Substitutions in a minibinder against a FliN-like domain

The site posed a problem of mixed chemistry: nonpolar side chains on strands and a short helix lay among lysines and aspartates, so a binder had to cover greasy surface while accommodating charges of both signs. The target was a Campylobacterota protein containing a flagellar motor switch FliN-like C-terminal domain, and the binder had 67 residues. All structures were predicted, and every outcome came from scoring those models rather than from measurement.

Target sequence: MKGETQAVHLEKMMQKHKLYPEYELALSPILVKKNALKKLASGDLFLLGLPSLEMILLEEGNISANVVLNESGNSSKVKIIHRNKSTMKQTDSKKYQIVKFSFGVLQSRKLEVGHKIEIAQLNLHEVKLLVDGKNIAKGSLVNVDEEIAVQIDEVT

Starting binder: GLEERKRIFEILEEQYLNDEISKEEFVSKLKEVLEEFPEVELLEFIIKSRVPLTKEELEELAKIVFN

A model of the two together, with the target as the first chain:
């Protein structure tokens, strides 16, 4: 039996078991008052103050990298522009909650600057709002006065 | 001044978030505050608080400052 056949079989097992690290593609999280989140309704806007679509990769809720869109022809990828390891900290956790804006999960073998990750399986026009891992709403990316905002489509 | 108007907004925000006034009352009172003090800095403070408002409501507030 050829070694290539065994190597191909092993590679298929590695892929099947999803042994590559997973990351959540997201916008930078924001702090929102707990009582404001209770009043969230369809049509509401979160103004994020982003002049362009800069995103992050999250690993278990912590920022691991900054990424930007890198589109070429029909290919949709994000490119890692900065390695980052930071945690958003609250000044008053009893009054505020951290809201994360998730586009979904992707896999990457590495987190090196310049590395490009396929995102064809993700829809960047749709974002989930997460609080403590719970999906609290769905939103859409919109432009408001040349800055990026999230408009709430549905509260869960 | 500006700091007094920010404090008035913070009081209105807490009243709304605690269900003491309706959203319609809240927006109406915000318009009154901006009509008396139509400064961009106050509008930005209101927007940055991230109280949930629709695009239409935000546009109404912005008109007071820019028109």
């Amino acid at each position: 039996m050829k070694g290539e056949t065994q190597a191909v079989h092993l590679e298929k097992m590695m892929q099947k078991h999803k042994l590559y690290p997973e990351y959540e593609l997201a916008l930078s999280p924001i702090l929102v008052k707990k009582n404001a989140l209770k009043k969230l309704a369809s049509g509401d806007l979160f103004l994020l103050g982003l002049p362009s679509l800069e995103m992050i990769l999250l690993e278990e809720g912590n920022i691991s990298a900054n990424v930007v869109l890198n589109e070429s022809g029909n290919s949709s990828k994000v490119k890692i522009i900065h390695r980052n390891k930071s945690t958003m900290k609250q000044t008053d956790s009893k009054k505020y909650q951290i809201v994360k804006f998730s586009f979904g999960v992707l896999q990457s073998r590495k987190l090196e600057v310049g590395h490009k990750i396929e995102i064809a399986q993700l829809n960047l026009h749709e974002v989930k709002l997460l609080v403590d891992g719970k999906n609290i709403a769905k939103g859409s990316l919109v432009n408001v006065d040349e800055e990026i905002a999230v408009q709430i489509d549905e509260v869960t | 001044g500006l700091e007094e108007r920010k404090r008035i907004f913070e009081i209105l925000e807490e009243q709304y978030l605690n269900d003491e006034i309706s959203k319609e009352e809240f927006v109406s009172k915000l318009k009154e505050v901006l009509e008396e003090f139509p400064e961009v800095e106050l509008l930005e403070f209101i927007i940055k608080s991230r109280v949930p408002l629709t695009k239409e409501e935000l546009e109404e507030l912005a008109k007071i400052v820019f028109n």

1. Changing binder leucine 17 to phenylalanine and aspartate 19 to asparagine was predicted to weaken binding greatly. Leu17, in helix 1, had rested against target Asn35, Ala36 and Lys39, while loop residue Asp19 paired with that lysine. No reliable complex emerged, so added bulk and lost charge were both possible causes. The starting design was kept.

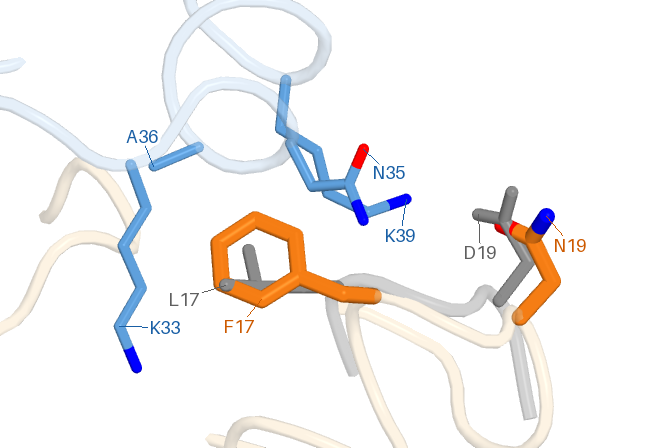
Leucine 17 to phenylalanine and aspartate 19 to asparagine, overlaid on the earlier pose near target Asn35, Ala36 and Lys39, with old side chains gray, new ones orange and target residues blue. These views use one predicted model apiece and draw its polar contacts as dashes; a bond that most other predictions lack is treated as absent in the text.

2. Leucine 53 to asparagine with threonine 54 to lysine was strongly disfavored by the calculation. In this binder loop, Leu53 had made a backbone-to-backbone hydrogen bond with target Leu45, and Thr54 had touched target Gly43. The variant could not be placed with confidence. Asparagine retains the same backbone groups, so any harm to that bond was presumably indirect.

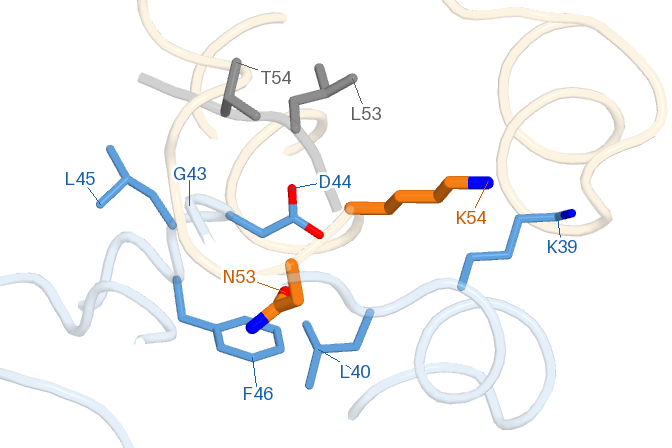
Leucine 53 to asparagine and threonine 54 to lysine, overlaid on the earlier pose beside target Gly43, Asp44 and Leu45.

3. Isoleucine 47 to lysine together with proline 52 to phenylalanine was computed to be favorable. Binder Lys47, in helix 3, preserved the contact with target Leu47 and added a salt bridge to target Asp145. In the loop, Pro52 had touched target Ala36, Lys39, Leu40 and Asp44; Phe52 gave up Lys39 but also reached Val32, Leu37 and Phe46, a nonpolar patch suited to an aromatic ring. Either substitution could have offset the loss of binder Arg50's contact with target Phe46 and of Lys55's and Leu58's with target Leu45. Both were carried forward.

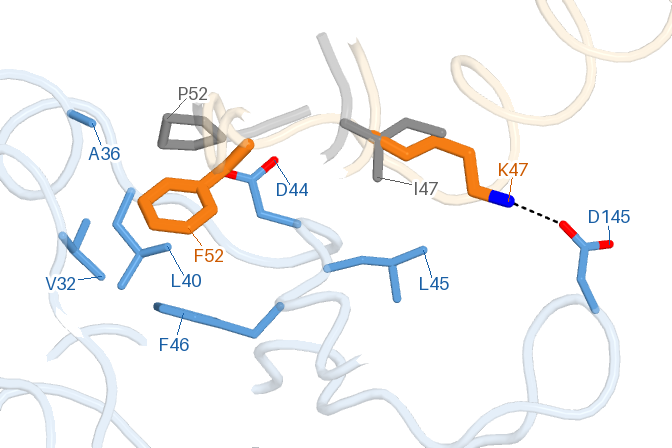
Proline 52 to phenylalanine and isoleucine 47 to lysine, with target Val32, Leu40, Phe46 and Asp145.

4. The variant carrying leucine 17 to aspartate and lysine 23 to glutamate was far inferior by the score. Binder Leu17 had covered part of the target helix, and Lys23, in helix 2, had paired with target Asp44. No dependable pose resulted, perhaps because one carboxylate replaced nonpolar packing and the other faced a like charge.

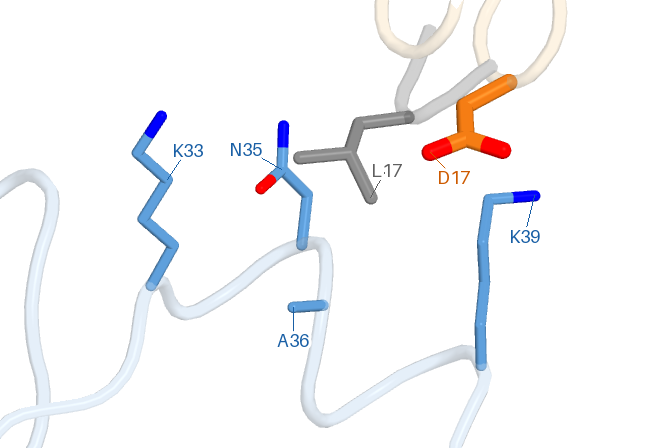
Leucine 17 to aspartate, overlaid on the earlier pose near target Asn35, Ala36 and Lys39.

5. The calculation heavily disfavored phenylalanine 52 to methionine combined with lysine 55 to asparagine. The model no longer settled on a pose. Binder Lys55, in helix 4, had only grazed the target, so suspicion fell on position 52, where a flexible methionine may have filled the nonpolar patch less well.

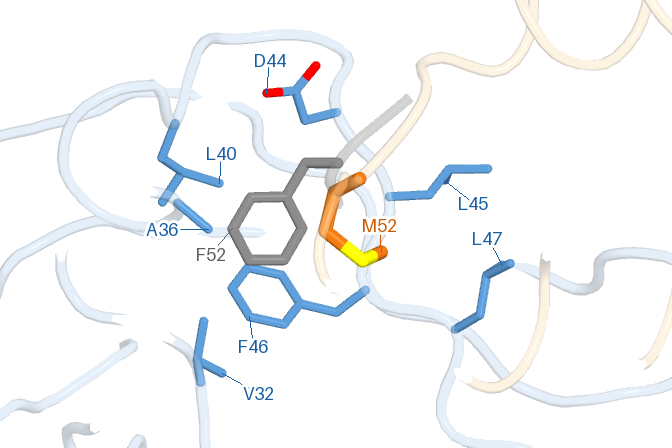
Phenylalanine 52 to methionine, overlaid on the earlier pose among target Val32, Leu40 and Phe46.

6. Lysine 23 to asparagine plus threonine 54 to lysine was predicted to weaken binding substantially. Binder Asn23 lost the salt bridge to target Asp44, while Lys54 formed one and stayed against target Gly43. Hydrogen bonds also appeared from binder Asn18 to target Asn35 and from binder Arg50 to the target Leu47 backbone. The contacts did not readily explain so large a decline.

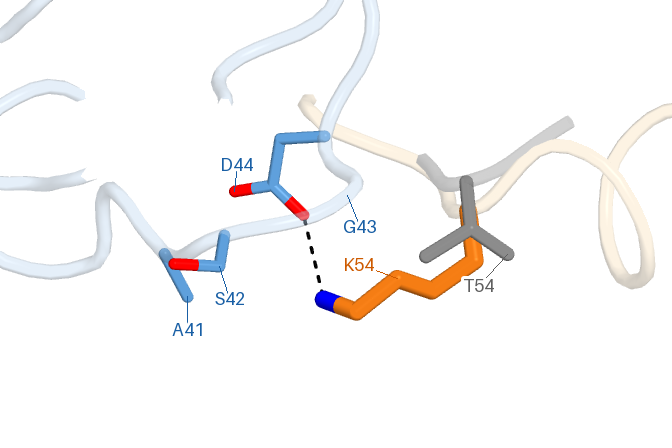
Threonine 54 to lysine beside target Gly43 and Asp44.

7. Phenylalanine 9 to isoleucine was favored by the calculation and was retained. Neither side chain at this helix 1 position touched the target consistently. Binder Glu14 regained the salt bridge to target Lys33 that it had made at the start, while binder Arg50 left target Ile30. The benefit was probably indirect, perhaps from repacking within the binder.

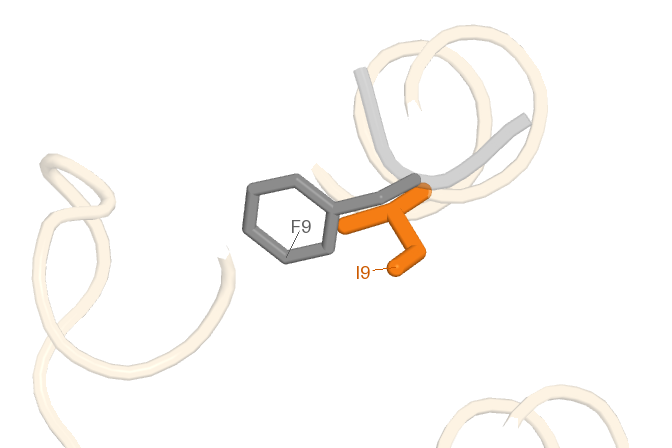
Phenylalanine 9 to isoleucine, with no target residue close enough to draw.

8. Against the best design so far, leucine 17 to arginine with phenylalanine 52 to tyrosine was computed to be highly unfavorable. The complex became uncertain. Arginine may have put positive charge near the target helix's lysines, and tyrosine's hydroxyl may have suited the nonpolar patch poorly, but the effects could not be separated.

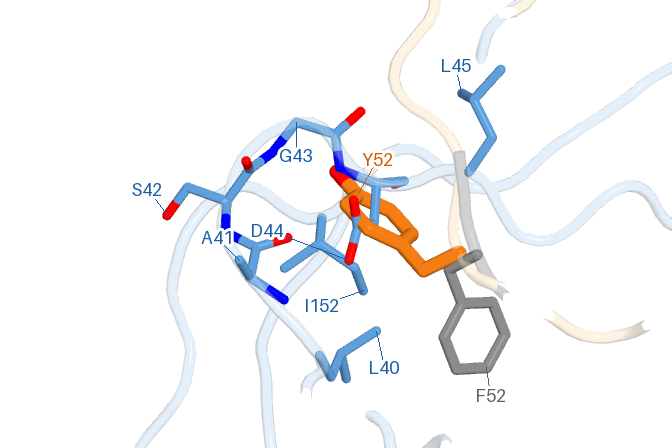
Phenylalanine 52 to tyrosine, overlaid on the earlier pose near target Leu40, Asp44 and Leu45.

9. Phenylalanine 37 to serine and lysine 55 to leucine were together predicted to strengthen binding. Binder loop position 37 made no lasting target contact in either form. Where Lys55 had only brushed the surface, Leu55 settled against target Leu45 and Val144, a plausible hydrophobic gain. Binder Arg50 also returned to target Ile30 and hydrogen-bonded to the target Leu47 backbone. This variant became the best design so far.

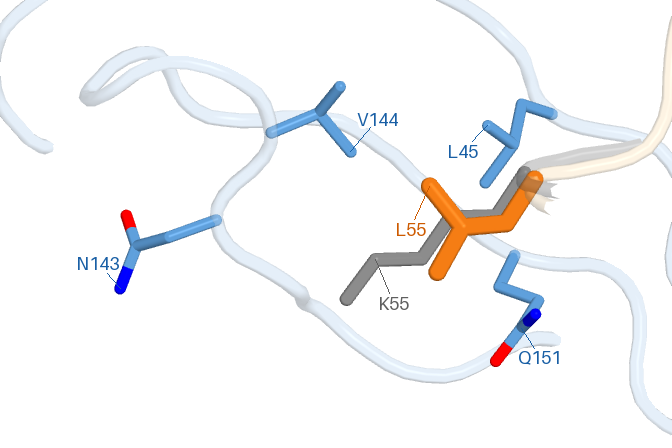
Lysine 55 to leucine beside target Leu45 and Val144.

10. Leucine 43 to tyrosine proved markedly inferior by the score. Binder Leu43, in helix 3, had made no consistent target contact, and Tyr43 only skimmed target Asp145. Binder Ile46 gained contact with target Leu47, but binder Lys47 lost both its partners and Arg50 left target Ile30. Like charges also drew together: binder Arg50 with target Lys33, and binder Glu57 with target Asp44. The ring apparently unsettled the wider interface.

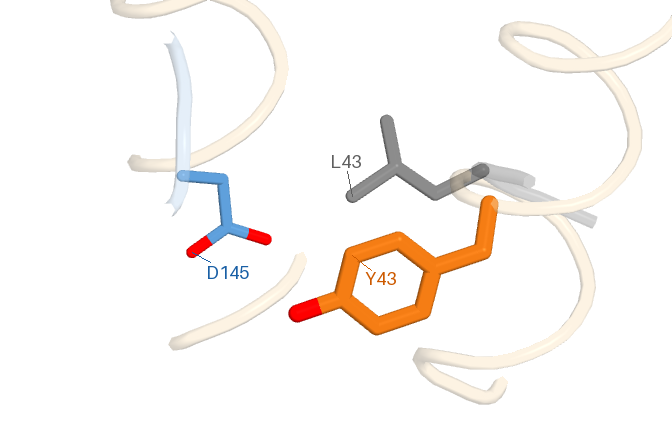
Leucine 43 to tyrosine near target Asp145.

11. Isoleucine 11 to glutamate with arginine 50 to lysine was sharply disfavored by the calculation, and gave no trustworthy pose. Binder Ile11, in helix 1, had lacked stable target contacts, whereas loop residue Arg50 had engaged target Ile30 and the Leu47 backbone. Lysine kept the charge but not the broad guanidinium group; alternatively, Glu11 may have disturbed the binder itself.

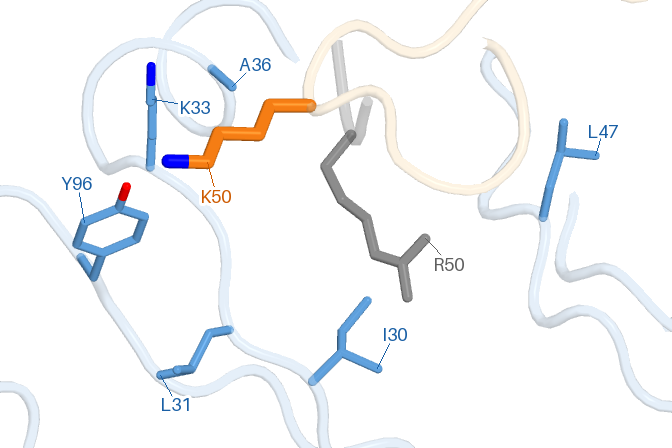
Arginine 50 to lysine, overlaid on the earlier pose near target Ile30, Lys33 and Leu47.

12. Lysine 47 to valine was predicted to weaken binding considerably. Binder Val47 still touched target Leu47 but could not pair with target Asp145, and binder Arg50 lost both its contacts. This single substitution suggested that the position needed lysine's reach and charge as well as nonpolar packing.

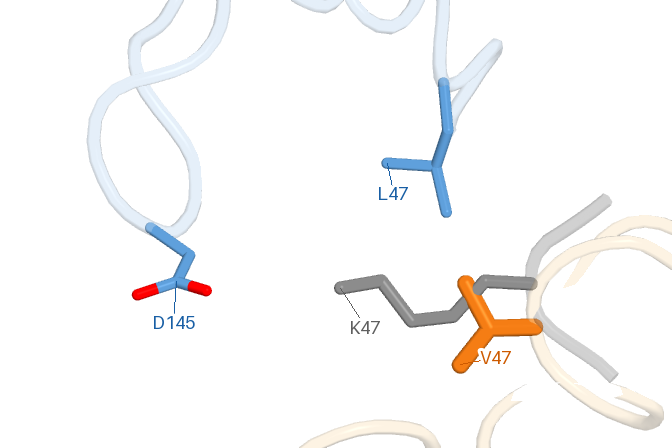
Lysine 47 to valine beside target Leu47 and Asp145.

13. Leucine 12 to isoleucine with leucine 43 to tyrosine was superior by the score, and both were adopted. Binder Tyr43 now lay against target Asp145 and hydrogen-bonded to it, while Lys47 kept its salt bridge, although Arg50 lost its hydrogen bond to the target backbone. Only Ile12, in helix 1 and without regular target contact, distinguished this variant from variant 10. It may have shifted the binder's packing enough to seat the tyrosine, but it was never tested alone.

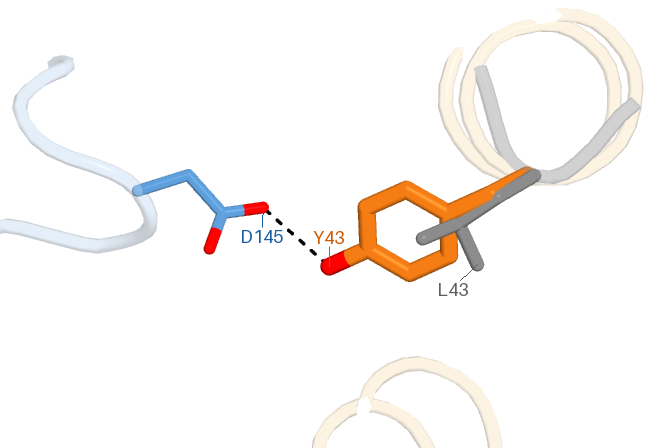
Leucine 43 to tyrosine beside target Asp145.

14. Phenylalanine 52 to glutamine with leucine 53 to isoleucine was computed to be very unfavorable. No convincing complex formed. A polar amide probably matched the target's nonpolar patch badly, and the branching of binder Ile53 may have strained the loop where it bonded to target Leu45.

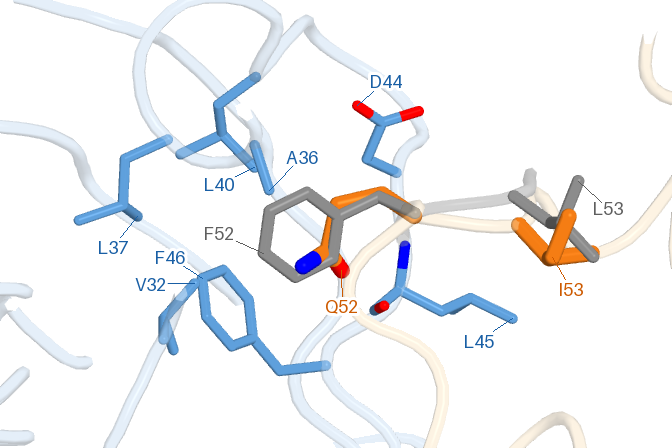
Phenylalanine 52 to glutamine and leucine 53 to isoleucine, overlaid on the earlier pose near target Leu40, Leu45 and Phe46.

15. The calculation strongly disfavored glutamate 24 to lysine with phenylalanine 52 to proline. The binder's placement became unreliable. Its Glu24, in helix 2, had held no target contact, so losing the ring seemed the likelier cause. However, the starting design had tolerated Pro52, so the charge reversal or the intervening substitutions may also have mattered.

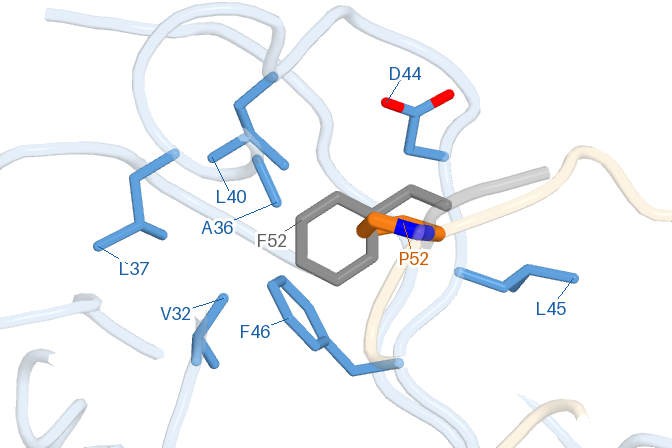
Phenylalanine 52 to proline among target Val32, Leu40 and Phe46.

16. Glutamate 14 to arginine with arginine 50 to tyrosine was predicted to weaken binding severely. Binder Arg14 could not replace the salt bridge to target Lys33. Binder Tyr50 left target Ile30 and only grazed Leu31 and Ala36, while Tyr43 no longer lay against target Asp145. Either substitution could have driven the decline.

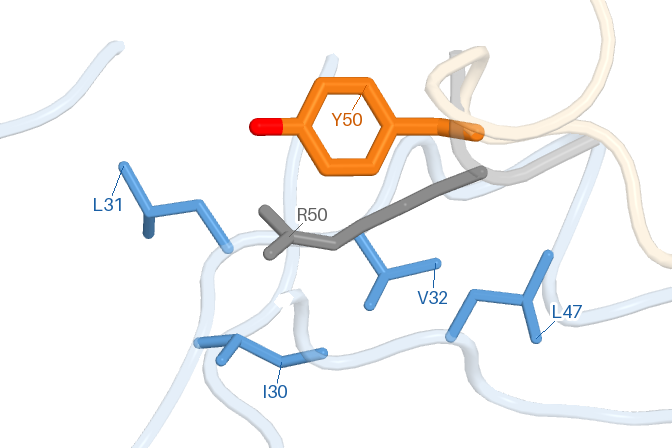
Arginine 50 to tyrosine near target Ile30, Leu31 and Val32.

Variant 13 was the best overall, with a confidently modelled interface and far stronger predicted binding than the start. It carried Ile9, Ile12, Ser37, Tyr43, Lys47, Phe52 and Leu55.

Final binder: GLEERKRIIEIIEEQYLNDEISKEEFVSKLKEVLEESPEVELYEFIKKSRVFLTLEELEELAKIVFN

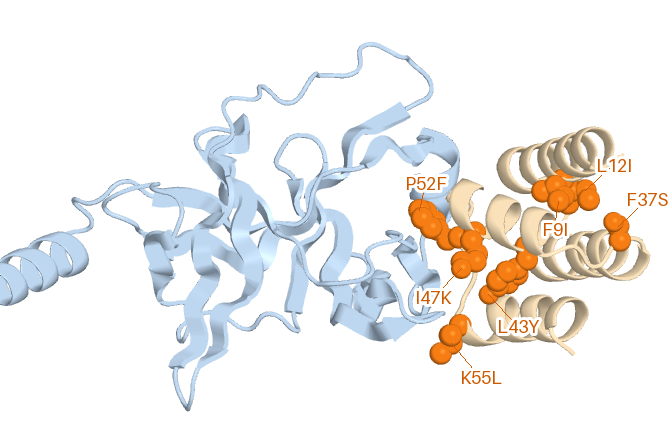
The final complex, with the target pale blue, the binder pale orange and side chains differing from the start as orange spheres.

The predictions favored a nonpolar center: binder Phe52 against target Val32, Ala36, Leu37, Leu40 and Phe46, next to the backbone bond from binder Leu53 to target Leu45. Binder leucines 17, 55 and 58 covered target Ala36, Leu45 with Val144, and Leu47, respectively, and binder Arg50 lay on target Ile30. Around these, the models favored complementary charges, with binder Glu14 and Asp19 facing target Lys33 and Lys39, and binder Lys23 and Lys47 facing target Asp44 and Asp145. Binder Tyr43 added a hydrogen bond to Asp145, but was favored only alongside Ile12.

The clearest things to avoid were a short, uncharged side chain at binder position 47 and Tyr43 with Leu12. Variants that replaced Leu17, Phe52 or Arg50, put lysine at 54, or removed peripheral charge pairs were also disfavored, although each of those changes came with a second substitution.